Researcher: The target is a response regulator transcription factor from the Terrabacteria group.

Target sequence: MAGYTEHLTEREREILALVTQGASNRQIAENLYLTEGTVKNHMSSILSKLGVRDRTQAVLKAKKMGLV

Starting minibinder: EPVEFTAEEVKLQDFLADVLKEALRNGLSAEEVYEKVRNRMTAKLLEKLIKAYKQDAEKYGKDGGIYRRIAKLLEKVLKLFRAFANN

The two are predicted to dock like this:
Amino acid sequence: MAGYTEHLTEREREILALVTQGASNRQIAENLYLTEGTVKNHMSSILSKLGVRDRTQAVLKAKKMGLV
Amino acid sequence: EPVEFTAEEVKLQDFLADVLKEALRNGLSAEEVYEKVRNRMTAKLLEKLIKAYKQDAEKYGKDGGIYRRIAKLLEKVLKLFRAFANN
Repeated sequence: MAGYTEHLTEREREILALVTQGASNRQIAENLYLTEGTVKNHMSSILSKLGVRDRTQAVLKAKKMGLV
Repeated sequence: EPVEFTAEEVKLQDFLADVLKEALRNGLSAEEVYEKVRNRMTAKLLEKLIKAYKQDAEKYGKDGGIYRRIAKLLEKVLKLFRAFANN
């Protein structure tokens, strides 16, 4: 349990915070000066590390665990 | 034809994005950006990134101005990579 949240990179935590605020991948990319393709890659990594299937579950888990 | 990146290339894009953030906020020159990235980036990866930023800029229309500025800055940096790699 605790190991999953400790494995999120600083960039992944930044992206997750924006996701919980309702940001789209485009809005995240613009905010962080990343390409949209790179944001999608980070989203896939975040979902895998959190053990969730989609961004709705990621938002719920992030809020429950106090990650954002 | 979306540009695809490996996991290692994604890490390098994260690094570049932090440098670009500093460059746009503080007005860094292409030479200053080159010096910050020259030991971690290659011309080949920079070409991929420029293409990706241009594709996103085109997709975003008039809201893509920042990405066009990024692409122009990186094209200048790429010229420095090529100039020093050949000398």

Modeller: Every structure here, and every gain, loss or tie, is computed rather than measured.

Researcher: How does Tyr60Val, in the binder's helix 3, compare with the starting design?

Modeller: It probably matches it, so the start remains the running best. Tyrosine rests against target Arg26 and hydrogen-bonds to target Glu36, while valine keeps only the Arg26 contact. Binder Gln13 gains a hydrogen bond to target Thr35 and binder Tyr67 meets target Ala29, which may offset the loss.

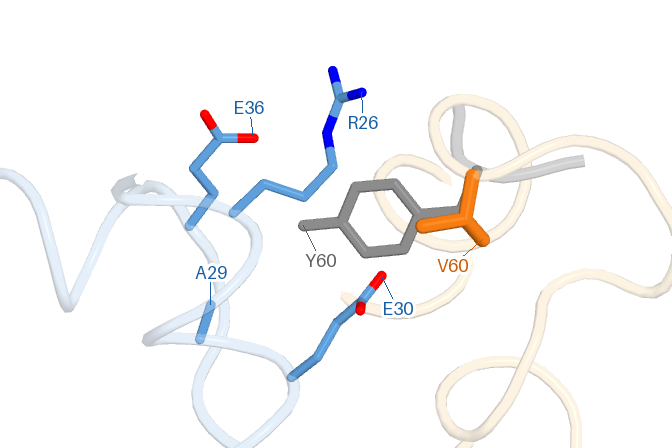
Tyr60Val, with the old side chain gray, the new one orange, and target Arg26, Ala29, Glu30 and Glu36 blue. In every panel, a dashed line is a polar contact in that particular model; the description keeps to bonds found in a majority of the models.

Researcher: In which direction does Ile66Leu, in helix 4, push binding?

Modeller: Upward, by prediction, and this design becomes the running best. Both side chains lie against target Tyr33. Elsewhere, binder Lys59 comes near the like-charged target Lys40, hardly an obvious benefit, so the contacts don't explain the gain. Leucine generally suits a helix better than isoleucine, which might contribute.

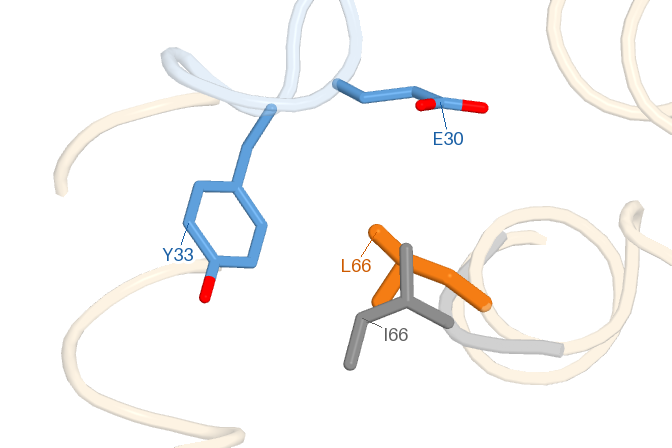
Ile66Leu beside target Glu30 and Tyr33.

Researcher: Will Tyr67Met, next door, let the binder engage the target more strongly?

Modeller: Yes, more strongly in the prediction, so it joins Leu66 in the running best. Tyrosine hydrogen-bonds to the backbone of target Ala29, Glu30 and Leu34, and leans on the latter two. Methionine gives up those bonds and settles against Ala29 and Glu30. A flexible, nonpolar chain may fit this surface more easily than a rigid ring.

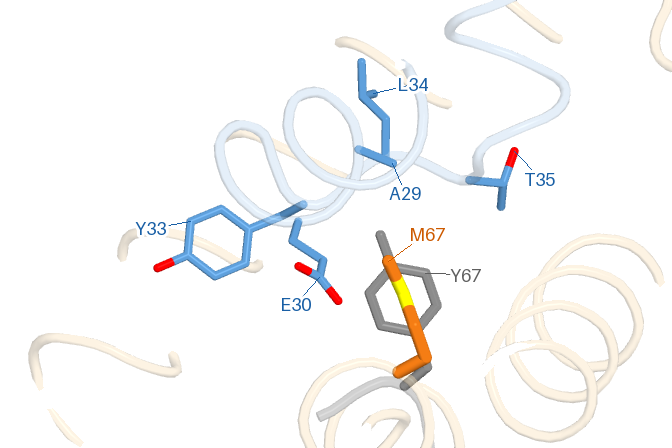
Tyr67Met with target Ala29, Glu30, Tyr33 and Leu34.

Researcher: How does Asp14Tyr, in helix 1, fare against the running best?

Modeller: It probably underperforms it. Aspartate forms a salt bridge and a backbone hydrogen bond with target Arg11, and also hydrogen-bonds to target His42. Tyrosine keeps the His42 bond and touches target Arg11, Leu34 and His42, but loses the polar links to Arg11. Binder Val10 also parts from target Asn41, and binder Ala17 from target Leu34. The ring's added surface apparently cannot cover those losses.

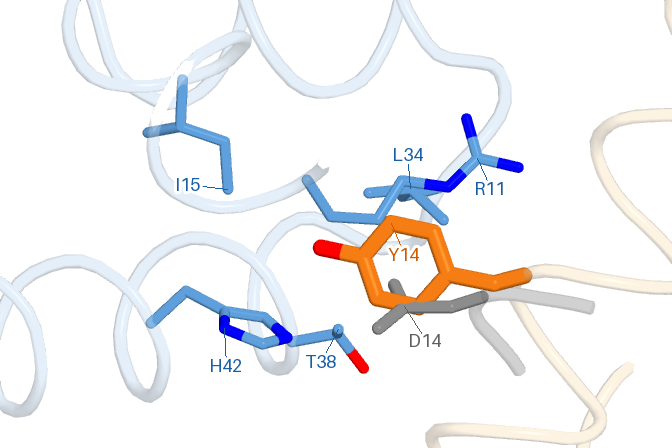
Asp14Tyr among target Arg11, Ile15, Leu34, Thr38 and His42.

Researcher: Which way does Leu66Asp move binding?

Modeller: Downward, as modelled, so leucine stays. It lies against target Glu30 and Tyr33, whereas aspartate finds no lasting contact, and binder Gln13 loses its hydrogen bond to target Thr35. A short, negative side chain is plausibly a poor partner for a glutamate and an aromatic ring.

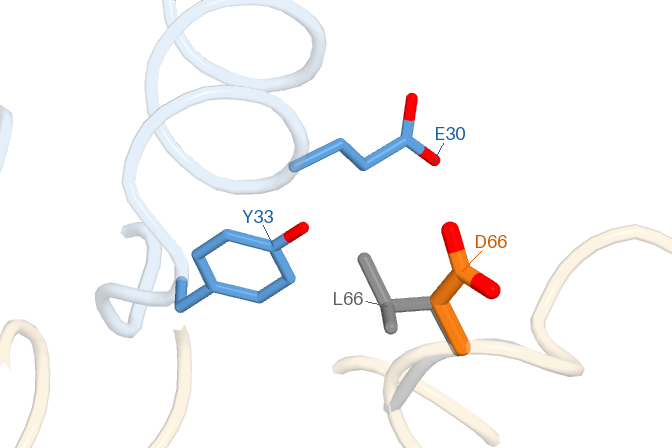
Leu66Asp near target Glu30 and Tyr33.

Researcher: Will Asp14Lys give the binder a stronger hold?

Modeller: No, the predicted hold is far weaker. Lysine still touches target Arg11, but the salt bridge and the hydrogen bonds to target Arg11 and His42 disappear. Binder Val10 loses target Asn41 and His42, and binder Gln13 loses target Leu34. Placing a positive charge beside arginine likely turns attraction into repulsion and unsettles this stretch of helix 1.

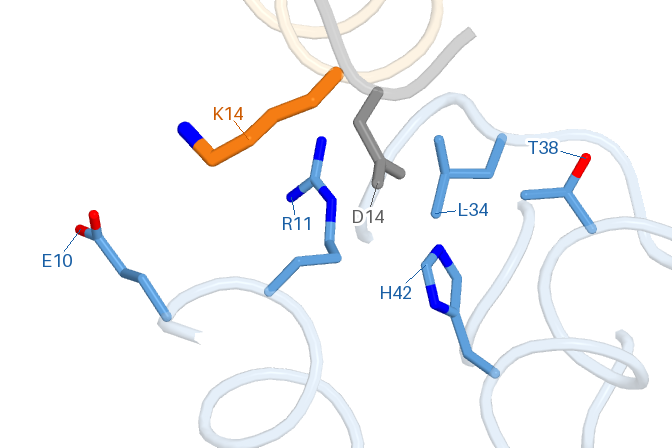
Asp14Lys with target Glu10, Arg11, Leu34 and His42.

Researcher: Assess Leu66Met against the running best.

Modeller: It probably performs about equally, and leucine is retained. Methionine keeps the contact with target Tyr33 but not Glu30, and the bond from binder Gln13 to target Thr35 drops out. Covering Tyr33 with a similarly sized nonpolar chain may be enough.

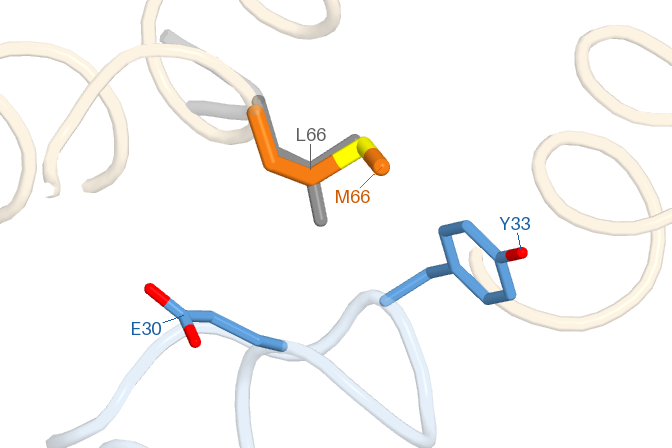
Leu66Met alongside target Glu30 and Tyr33.

Researcher: Where does Lys21Gly, in helix 1, take binding?

Modeller: Nowhere; predicted binding stays put, as does the running best. Lysine lies along target Tyr33, which glycine only grazes. Binder Tyr53 picks up contact with that same residue, perhaps compensating for the missing side chain.

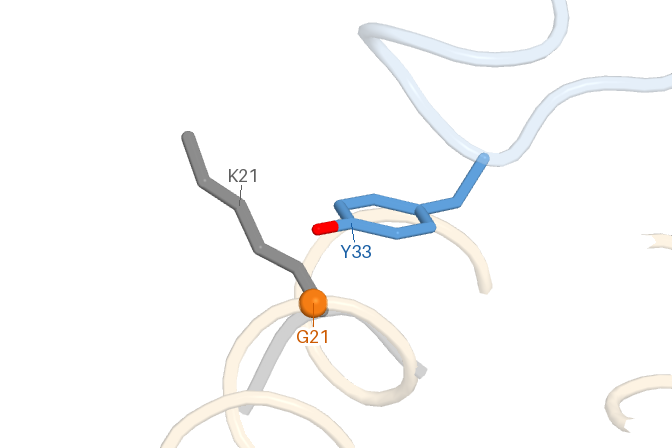
Lys21Gly next to target Tyr33.

Researcher: Will Leu66Gln make the binder engage more strongly?

Modeller: No, it is expected to bind about as strongly, so leucine remains. Glutamine still rests on target Tyr33 and hydrogen-bonds to the backbone of target Glu30, while binder Gln13 loses its bond to target Thr35. This position seems to accept a polar side chain that still reaches Tyr33.

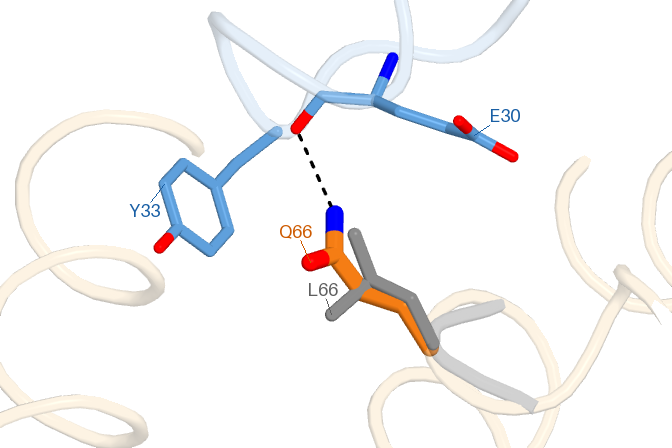
Leu66Gln with target Glu30 and Tyr33.

Researcher: How does Gln13Glu, in helix 1, compare with the running best?

Modeller: It probably ties, and is not carried forward. Glutamine touches target Leu34, Thr35 and Thr38, hydrogen-bonding to both threonines. Glutamate keeps only the contact and bond with Thr38. That suggests the other contacts are dispensable and a negative charge is tolerated here.

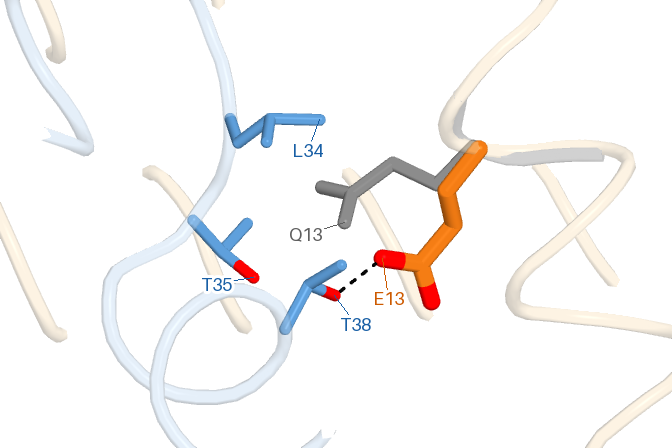
Gln13Glu beside target Leu34, Thr35 and Thr38.

Researcher: In which direction does Tyr60Ala shift binding?

Modeller: Neither way, by prediction, so tyrosine stays. Alanine scarcely reaches target Arg26 and cannot form tyrosine's hydrogen bond to target Glu36, though binder Asp56 now presses against that glutamate. Together with the valine design, this implies the ring at binder position 60 is optional.

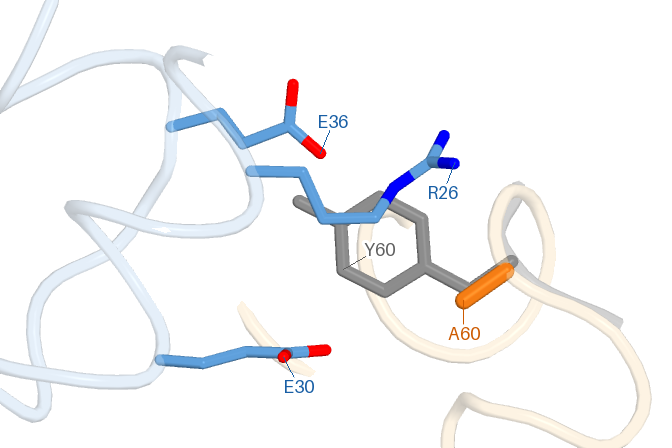
Tyr60Ala near target Arg26, Glu30 and Glu36.

Researcher: Will Asp14Ile strengthen the binder's grip?

Modeller: No, the modelled grip is weaker. Isoleucine sits against target Arg11 without aspartate's salt bridge or hydrogen bonds, including the one to target His42. Binder Val10 again loses target Asn41 and His42. Nonpolar contact seems a poor substitute for pairing with these polar groups.

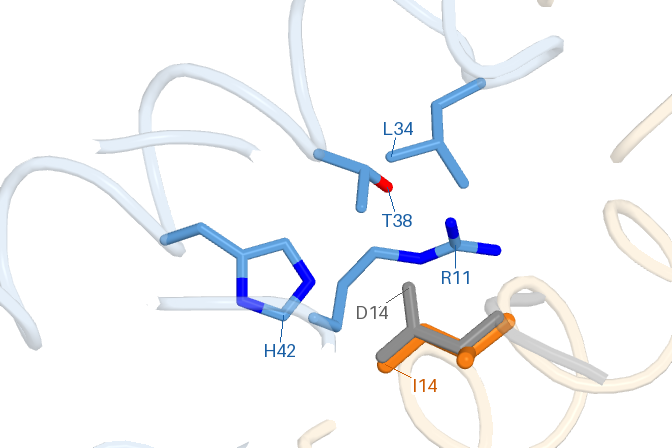
Asp14Ile among target Arg11, Leu34, Thr38 and His42.

Researcher: Evaluate Tyr53Ile, in helix 3, against the running best.

Modeller: It probably falls far short. Tyrosine hydrogen-bonds to the backbone of target Tyr33 and nestles against Leu34 and Thr35 in the same target loop. Isoleucine merely brushes Thr35, and a new contact between binder Asp56 and target Glu36 does not rescue the design. Both reach and hydrogen bonding may matter, but this swap cannot separate them.

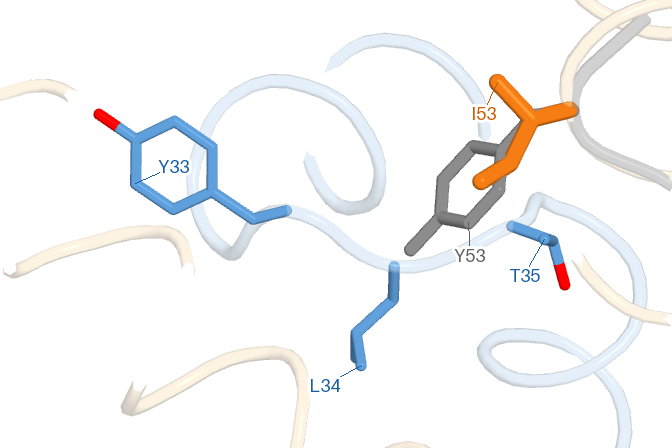
Tyr53Ile with target Tyr33, Leu34 and Thr35.

Researcher: Which way does Ala43Ser, also in helix 3, push binding?

Modeller: Computed binding stays level, and the running best is unchanged. Neither alanine nor serine makes a persistent contact with the target, so the added hydroxyl presumably has nothing to offer the interface.

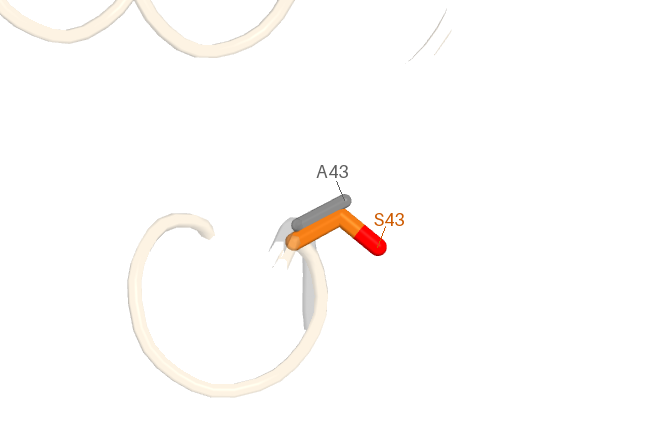
Ala43Ser, with no target residue close enough to be drawn.

Researcher: Will Asp14Gln let the binder hold the target more tightly?

Modeller: No, less tightly in the prediction, so aspartate stays. Glutamine preserves contact with target Arg11 and the hydrogen bond to target His42, but loses the salt bridge and backbone bond to Arg11. Binder Val10 also separates from target Asn41 and His42. Since even this polar replacement falls behind, aspartate's charge likely matters, perhaps along with its short length.

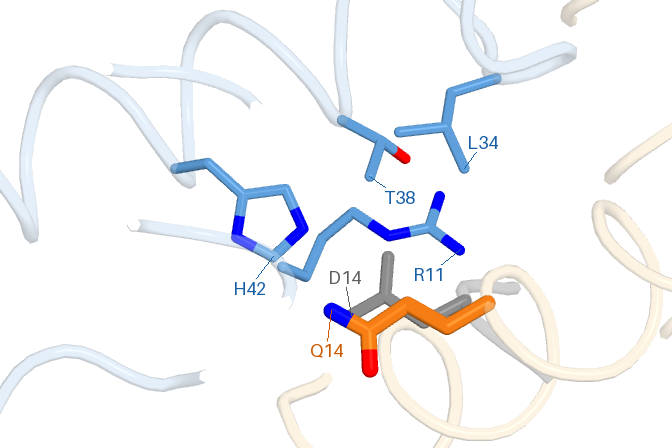
Asp14Gln beside target Arg11, Leu34, Thr38 and His42.

Researcher: How does Leu66Tyr stand against the running best?

Modeller: It probably does worse, and is set aside. Tyrosine touches target Ala29 and Glu30 and hydrogen-bonds to the Glu30 backbone, but gives up leucine's contact with target Tyr33. Binder Met67 meanwhile loses Ala29. The larger ring may crowd its neighbour while leaving Tyr33 less covered.

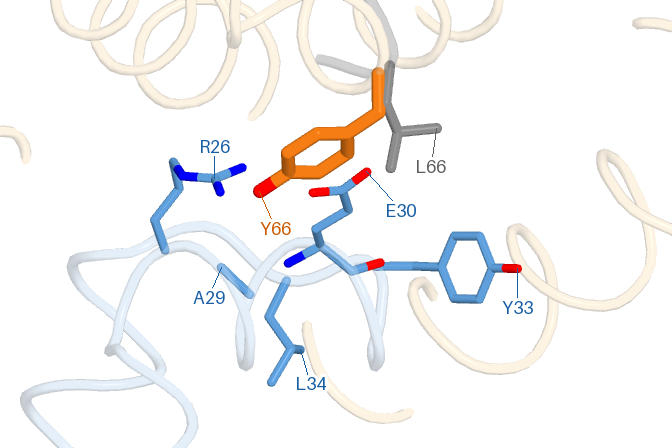
Leu66Tyr among target Arg26, Ala29, Glu30, Tyr33 and Leu34.

Researcher: In which direction does Gln13Asn move binding?

Modeller: Upward, as modelled, making this design the running best. Asparagine keeps the hydrogen bond to target Thr38 while shedding glutamine's bond to target Thr35 and its packing against target Leu34, Thr35 and Thr38. The contacts alone don't explain the gain, though a shorter amide may give up less freedom in making that bond.

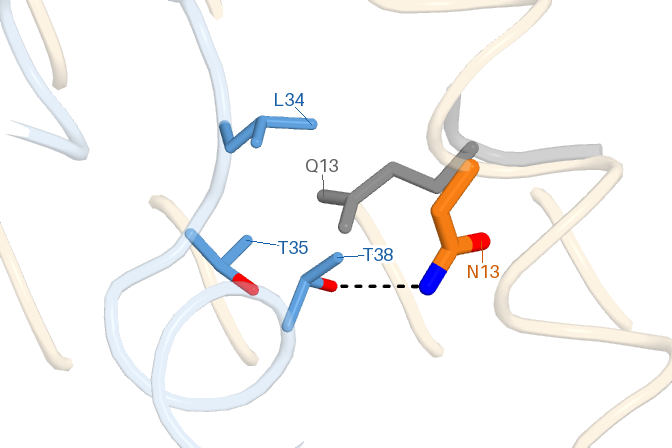
Gln13Asn near target Leu34, Thr35 and Thr38.

Researcher: Which design is best overall?

Modeller: The one combining Ile66Leu, Tyr67Met and Gln13Asn. It is predicted to be far better than the start, and its interface is modelled with confidence.

Its sequence: EPVEFTAEEVKLNDFLADVLKEALRNGLSAEEVYEKVRNRMTAKLLEKLIKAYKQDAEKYGKDGGLMRRIAKLLEKVLKLFRAFANN

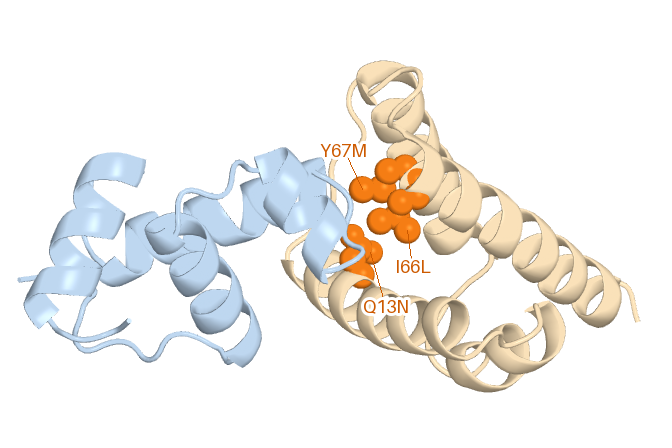
The whole final complex, with the target pale blue, the binder pale orange, and the side chains from Gln13Asn, Ile66Leu and Tyr67Met as orange spheres.

Researcher: What does this target want from a binder?

Modeller: The predictions favor keeping binder Asp14 and Tyr53 as anchors: a short acid pairing with target Arg11 and His42, and a hydrogen-bonding aromatic reaching the target loop from Tyr33 to Thr35. Around them, they favor a short amide at binder position 13 for target Thr38, a flexible methionine at 67 against target Ala29 and Glu30, and a medium-sized chain at 66 that meets target Tyr33. Leucine beats isoleucine there, with methionine and glutamine about level with leucine.

Binder positions 21 and 60 tolerate the smaller residues tried, and 43 accepts serine away from the interface. Other contacts, such as binder Val10 on target Asn41 and His42 or the salt bridge from binder Asp18 to target Arg11, are not tested directly. The predictions argue against aspartate or tyrosine at 66 and against tyrosine, isoleucine or glutamine at 14, and most strongly against reversing the charge at 14 or trading Tyr53 for isoleucine.